A Nanobody Against an Actinomycete NIPSNAP Family Protein

The surface that this nanobody covered was mostly helical. One stretch offered a histidine among charged and polar side chains, while another offered alanines and a valine before running into a loop. The target was a NIPSNAP family protein from Actinomycetes, possibly just one domain of it. Nothing was tested at the bench: every structure and every effect on binding here is a model's prediction.

The target sequence was: MSSYELRIYDAVPGRMADLCSRFREHTLELFTEHGIESLGYWVDAQDANRLVYLLRHSDAEASWASFKDDERWLAVKAASEQSGPLTTGITSMFLTPTAFSSMQ

The starting nanobody was: QVQLVETGGGLVQPGGSLRLSCTASGFIDRIKIGTWYRQAPGKQRELVAVILGYNNGTNYTDSVRGRFTISRDNTKNMVYLQMNSLKPEDTAVYYCNVNYDKSWGQGTQVTVSS

Modelled complex:
Amino acid sequence: MSSYELRIYDAVPGRMADLCSRFREHTLELFTEHGIESLGYWVDAQDANRLVYLLRHSDAEASWASFKDDERWLAVKAASEQSGPLTTGITSMFLTPTAFSSMQ
Amino acid sequence: QVQLVETGGGLVQPGGSLRLSCTASGFIDRIKIGTWYRQAPGKQRELVAVILGYNNGTNYTDSVRGRFTISRDNTKNMVYLQMNSLKPEDTAVYYCNVNYDKSWGQGTQVTVSS
């Protein structure tokens, strides 16, 4: 059974476009290189500064460890936050599919 | 898929300057990220500088911060590295990369005489 992770980023006011650009231009591709599968990315319909996304992992601990140590990611994160942080908070929740879920 | 050609290396004295150029060709729409690496003999390739396409944000390894400047030309698919105040420790083959491509060029040799 696959492991799923729901993540929520609360953007600093005025920085949501930059946060989304970093995901689109960099983070998604680096996730793929580290075995982190992107299933979808959404904006909260009632909070334009809240990015919500769903990932699938075969080994979340290993994938996050390798991603967080990637010097390219570290450089991209630092460059994107040269003028200050992009987020005020990040929430993570790991999920297991139910038998009635189409995603297994 | 992407072909990379590095130019501008050479032999300089300590304190000198060089400007490296990286030409990217092949199937490339735009530069989303430009990166310079260097590799000294017997060492692993290390990241030196990065520039992001969408906002021109930059980052540098600590040993070159304040001396090196990465830039790009939006219209020519080129990435540059201006290297000032060069030190013998900067001696290496310099490689560029764009858009996380797995291809590498031949690199360009920078030698700073002691």

Residues are numbered sequentially along each chain, with no antibody numbering scheme. In the binder's CDR1, R30 and K32 formed salt bridges with target E25 and E29 respectively, and I33 rested against target H26. In CDR2, Y54 lay across target D18, S21 and H26, while V50, L52 and N59 covered the helix from target A75 to S80, and the backbone of T58 hydrogen-bonded to target Q82. Framework L47 met target E71, R72 and A75. From CDR3, Y100 hydrogen-bonded to target H26 and touched E29 and L30. Each mutant was made from the best design so far and compared with it.

Mutant G57R, in CDR2, was predicted to be strongly affinity-lowering. The binder's glycine had only grazed target A79 and Q82. With arginine there, the model could not place the binder with any confidence, so there were no new contacts to interpret. Glycine takes almost no room and permits backbone shapes that other residues resist, and either property may have mattered. The starting design was kept.

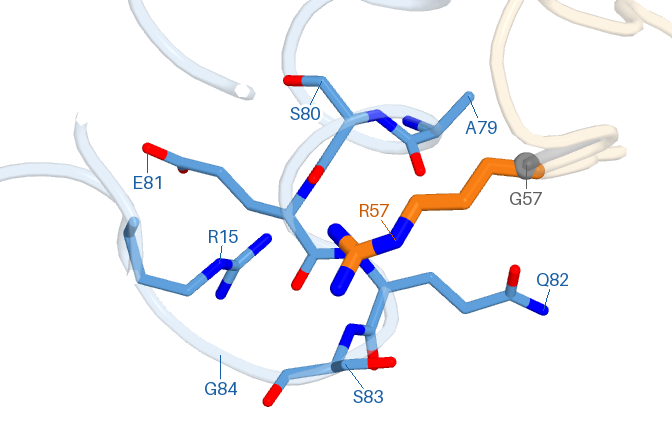
G57R laid onto the earlier design's pose near target A79, Q82 and S83, with the old side chain gray, the new one orange and the target's residues blue. The close-ups each come from a single predicted structure, whose polar contacts are dashed; some don't hold up in repeat predictions, and the text doesn't count them.

For N99Y, in CDR3, the prediction was much weaker affinity for the target. The asparagine had been at the edge of contact with target E29, and the tyrosine reached far enough to hydrogen-bond to it. Other contacts shifted, however: binder I33 left target H26, L47 left R72, and Y54 traded D18 for E25, while Y100 gained a backbone hydrogen bond to R72. The large ring may have bought its bond by unsettling the rest of the interface, and the edit was dropped.

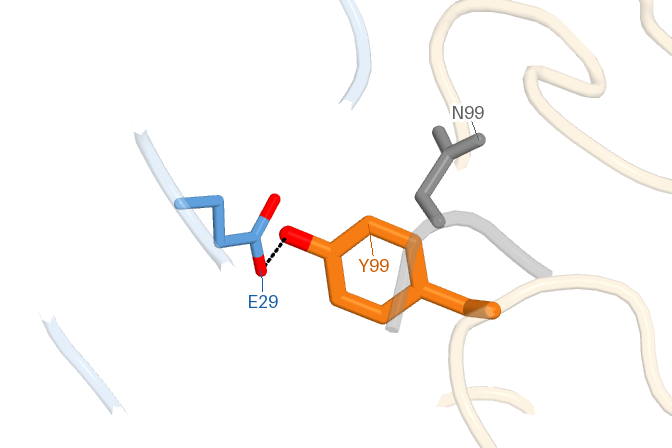
N99Y beside target E29.

I33S, in CDR1, was expected to strengthen the complex with the target. The isoleucine had pressed against target H26, whereas the serine only brushed it. Binder K32 also lost its salt bridge to target E29, and binder R30 came near the like-charged target R24. These contacts do not explain a gain, though a small polar residue may simply have been easier to accommodate beside the histidine. This mutant became the best design so far.

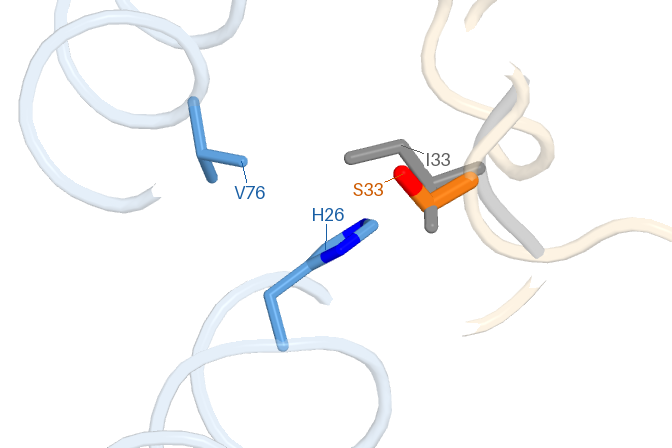
I33S with target H26 and V76.

Mutant G57W came out as strongly affinity-lowering in the prediction. Unlike glycine, the tryptophan lay against target A75, A78 and A79, which would seem a natural match for a hydrophobic ring. But the binder sat differently: its L52 and Y54 gained contacts along that helix, while its L47 lost both A75 and a backbone hydrogen bond to target E71. As with arginine, the likely trouble was a large side chain where the loop suited glycine, which was retained.

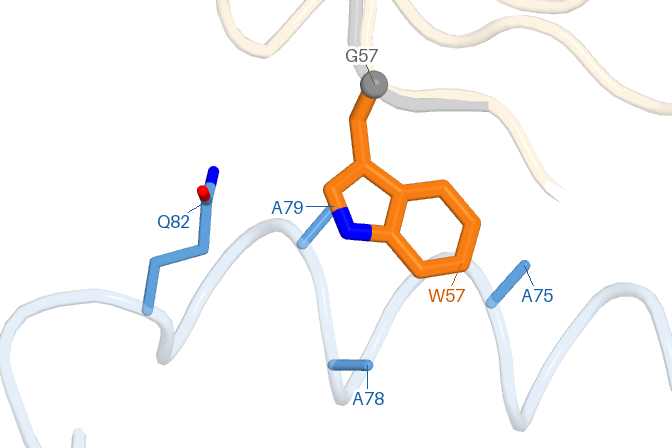
G57W with the old binder laid onto the new pose, near target A75, A78, A79 and Q82.

With Y54D, in CDR2, predicted affinity for the target fell sharply. In the best design so far, the tyrosine ring spread over target D18, S21, R22 and H26. Aspartate replaced all of that with a hydrogen bond to S21, and binder K32 and L47 lost their packing against target E25 and R72. The short side chain could not cover the same surface, and it brought negative charge near target D18 and E25, both plausible costs. The edit was discarded.

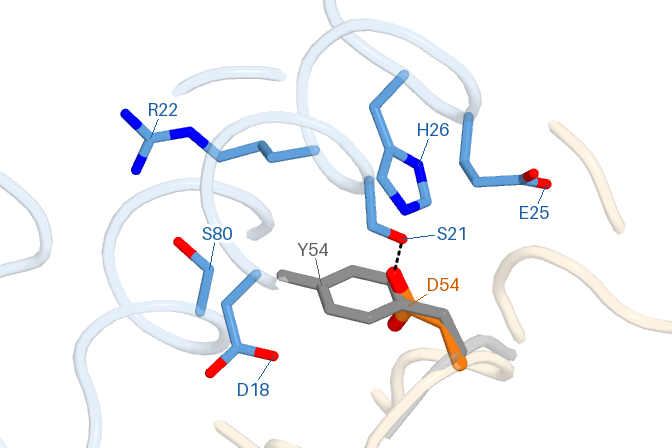
Y54D among target D18, S21, R22, E25 and H26.

At the same position, Y54F was expected to make the complex stronger. Phenylalanine kept the ring's contacts with target D18, S21, R22 and H26, although binder L52 slipped away from H26. The tyrosine hydroxyl had shown no hydrogen bond to the target, so removing it may have spared the cost of taking a polar group out of water. Even a patch of polar residues can suit a nonpolar ring, because their side chains offer carbon surface too. The design carrying I33S/Y54F became the best so far.

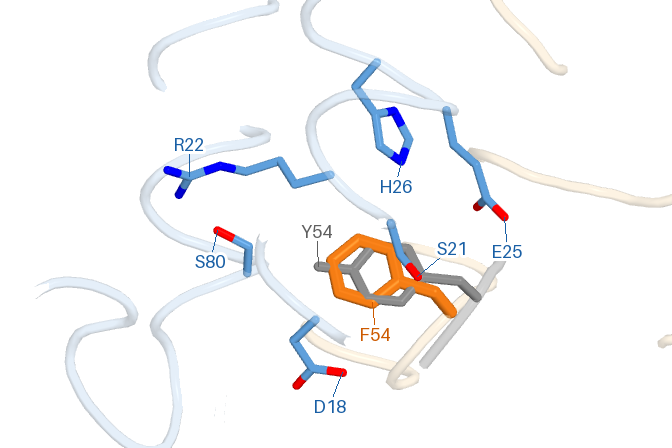
Y54F among target D18, S21, R22, E25 and H26.

Mutant N59I, in CDR2, was computed to be affinity-lowering. The asparagine had rested on target A78 and A79, and isoleucine kept both while adding A75. Meanwhile binder L47 lost A75 and R72, and binder Y100 exchanged target E29 for V76. The branched side chain may have displaced L47 from the helix, so that its new contact came at another residue's expense. Asparagine stayed.

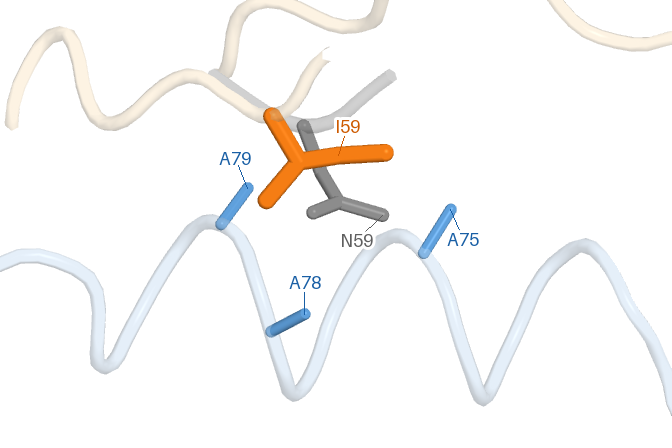
N59I against target A75, A78 and A79.

For S33Y, the model pointed to weaker affinity for the target. Where serine had hardly reached target H26, tyrosine lay against both H26 and V76. Binder K102 gained a salt bridge to target E33 and binder N59 reached A75, but L47 lost its hydrogen bond to target E71 and its contact with A75, and Y100 left R72. Serine had now outperformed both isoleucine and tyrosine, suggesting that bulk here interfered with the fit nearby. It remained in place.

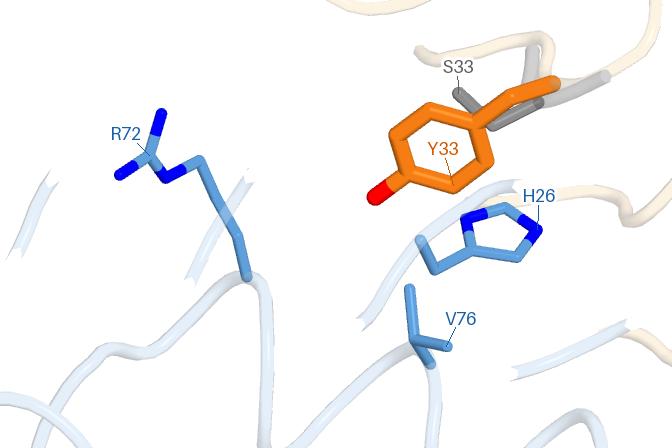
S33Y with target H26, R72 and V76.

V50I, in CDR2, was expected to leave the complex essentially unchanged. Both valine and isoleucine touched target A75, and no contacts changed elsewhere. The extra carbon apparently fitted without finding anything useful to cover. With no clear gain, valine was kept.

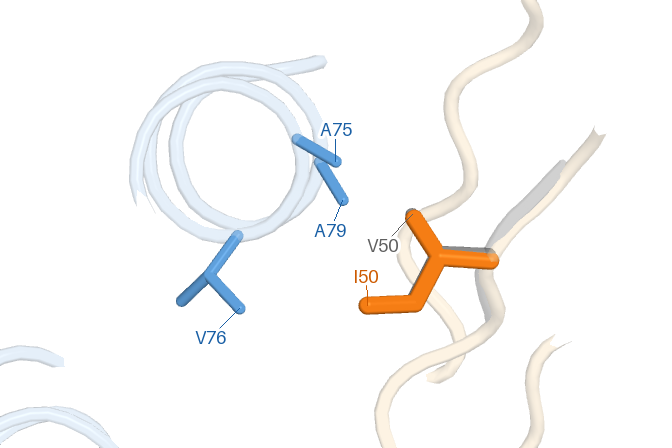
V50I near target A75, V76 and A79.

Mutant Y100E, in CDR3, was predicted to be affinity-lowering. The tyrosine had hydrogen-bonded to target H26 and lain against H26, E29, L30 and R72. Glutamate kept only the contact with R72, and formed no salt bridge with it. Elsewhere, binder N55 gained a hydrogen bond to target D18 and L47 lost R72. Exchanging a ring for a negative charge near target E29 probably suited this partly hydrophobic spot poorly, and the edit was not kept.

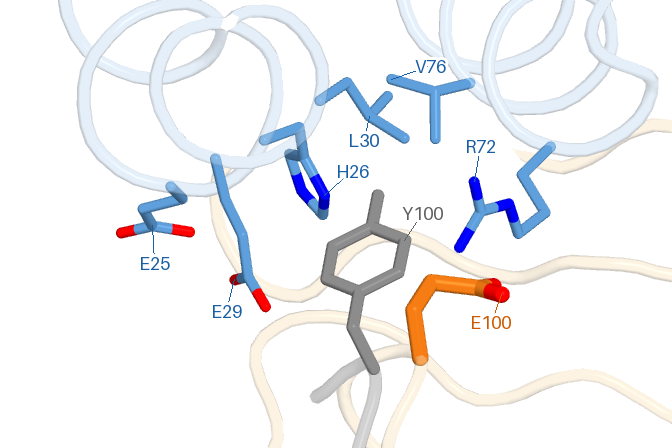
Y100E near target H26, E29, L30 and R72.

With L52V, in CDR2, predicted affinity for the target stayed about the same. Leucine had covered target V76, A79 and S80, and the shorter valine held on to V76 and A79. Binder N55 gained a hydrogen bond to target D18, while L47 lost its contacts with E71 and R72. Either aliphatic side chain seemed adequate for this nonpolar patch, and leucine stayed.

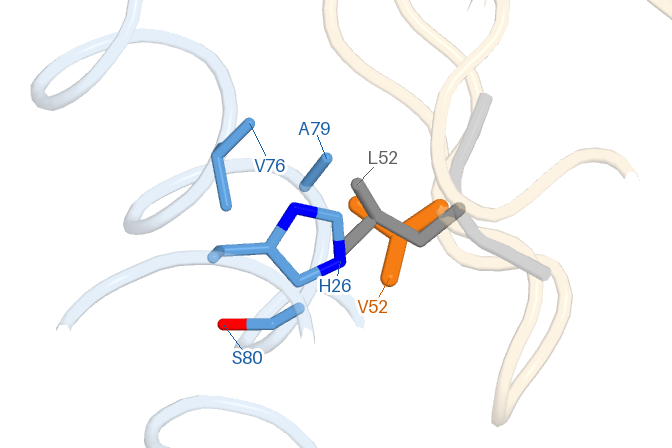
L52V with target H26, V76, A79 and S80.

Y100F was expected to strengthen the complex. Phenylalanine gave up the hydrogen bond to target H26 and the contacts with H26, E29 and L30, settling instead against R72 and V76. Binder N55 gained its hydrogen bond to target D18, while L47 lost its bond to E71 and its contact with R72. The N55 bond had also appeared with Y100E and L52V, so it was unlikely to explain the gain alone. More plausibly, a nonpolar ring suited the valine and the carbon stem of the arginine. The best design so far now carried I33S/Y54F/Y100F.

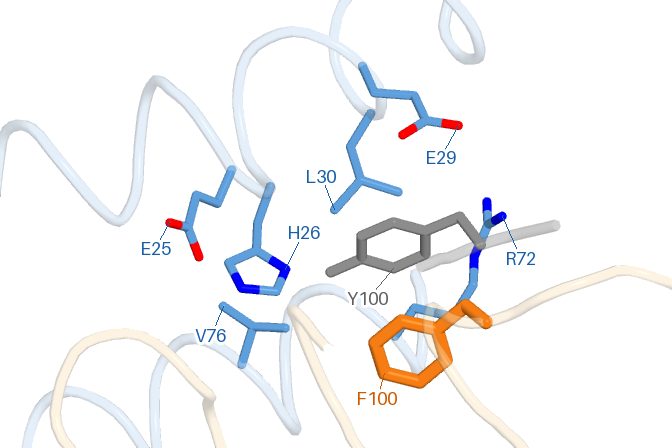
Y100F near target H26, E29, L30, R72 and V76.

Mutant F54H was modelled as affinity-lowering. By this stage the phenylalanine spanned target D18, S21, R22, E25 and H26, whereas histidine reached only D18 and S21. A backbone hydrogen bond between binder K32 and target H26 disappeared, as did the bond from binder N55 to D18. Together with the aspartate and tyrosine results, this suggested that the site favored a broad, nonpolar ring over a smaller or more polar side chain. Phenylalanine was retained.

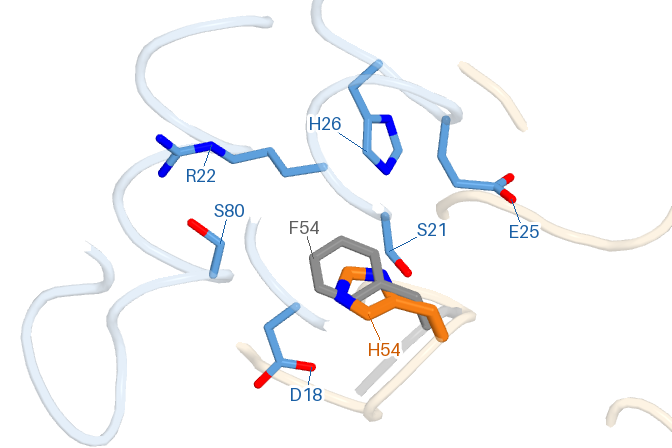
F54H among target D18, S21, R22, E25 and H26.

For G57K, the prediction was weaker affinity for the target. The lysine reached beyond glycine's faint contacts with target A79 and Q82 to hydrogen-bond to S83, but neighboring binder T58 lost a hydrogen bond to Q82. The setback was milder than with arginine or tryptophan, perhaps because a slender chain is easier to steer aside. Still, none of these replacements matched glycine, which stayed.

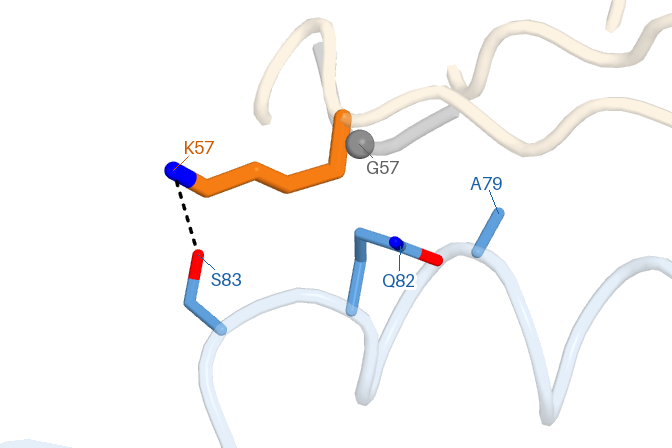
G57K near target A79, Q82 and S83.

K32N, in CDR1, was expected to leave the strength of the complex about as it was. Asparagine, like lysine, rested against target E25 and kept the backbone hydrogen bond to H26. The lysine's salt bridge to target E29 had already gone with I33S, so its charge probably had little left to contribute. The edit was not carried forward.

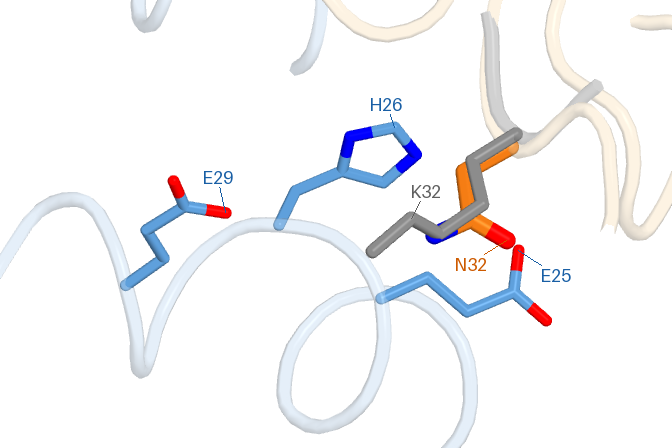
K32N with target E25, H26 and E29.

Mutant N55Y, in CDR2, was computed to be affinity-lowering. The asparagine had both touched and hydrogen-bonded to target D18. Tyrosine still touched D18, added S80 and hydrogen-bonded to S83, but gave up the bond to D18. A compact polar residue paired with the aspartate may have been worth more than a large ring reaching toward the loop, and asparagine was kept.

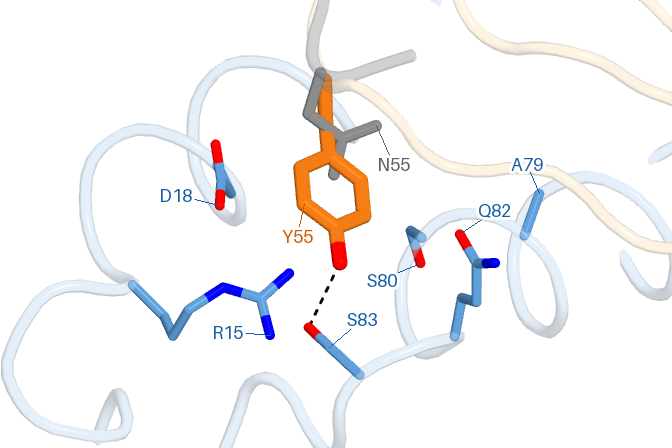
N55Y near target D18, S80 and S83.

L52V, now tried in the design carrying F100, again left predicted affinity for the target about the same. This time valine kept all of leucine's partners, target V76, A79 and S80, while binder V50 gained A79 and F54 gained S80. The neighbors appeared to close in around the smaller side chain with no net benefit, so leucine remained.

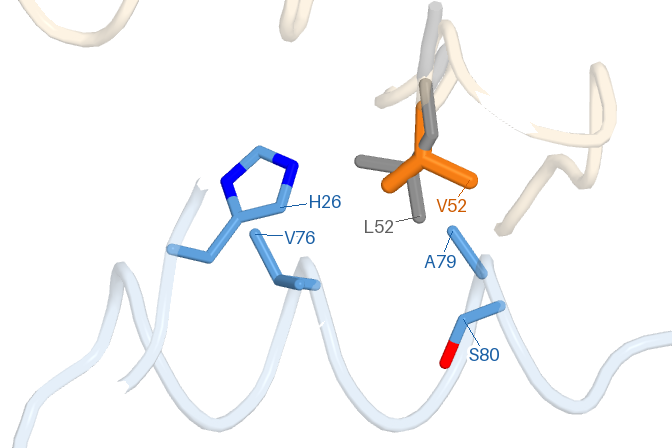
L52V with target H26, V76, A79 and S80.

The best design overall carried I33S/Y54F/Y100F. It had a confidently modelled interface and was predicted to bind far better than the starting nanobody.

Its sequence was: QVQLVETGGGLVQPGGSLRLSCTASGFIDRIKSGTWYRQAPGKQRELVAVILGFNNGTNYTDSVRGRFTISRDNTKNMVYLQMNSLKPEDTAVYYCNVNFDKSWGQGTQVTVSS

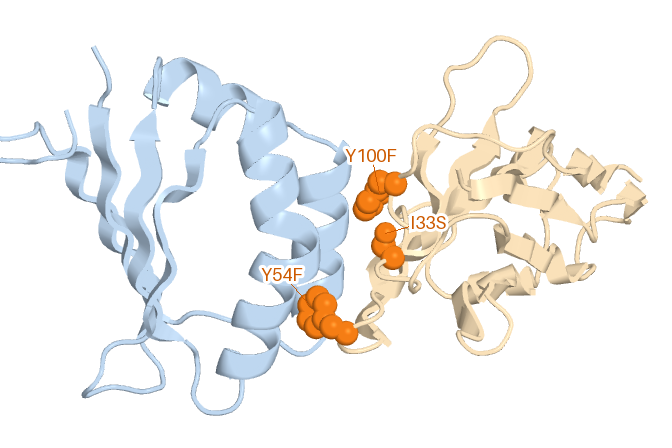
The whole final complex, with the target pale blue, the binder pale orange and the side chains that differ from the start as orange spheres.

For this target, the predictions favored nonpolar rings at two binder positions: F54 across target D18, S21, R22, E25 and H26, and F100 against target R72 and V76. Phenylalanine beat tyrosine at both. Modest aliphatic residues suited the helix around target A75 to S80, with valine or isoleucine at binder position 50 and leucine or valine at 52. Small size was favored at binder position 33, as serine, and at 57, as glycine. Asparagine was preferred to the alternatives tried at 55, where it bonded to target D18, and at 59, over A78 and A79. Binder R30 paired with target E25 and T58 with Q82, though neither was varied, and position 32 accepted lysine or asparagine.

The predictions argued against acidic residues at binder positions 54 and 100, histidine at 54, isoleucine at 59, and bulky side chains at 33, 55, 57 and 99. Those larger residues often made new contacts and still lowered predicted affinity, so an added contact had to be weighed against whatever it displaced.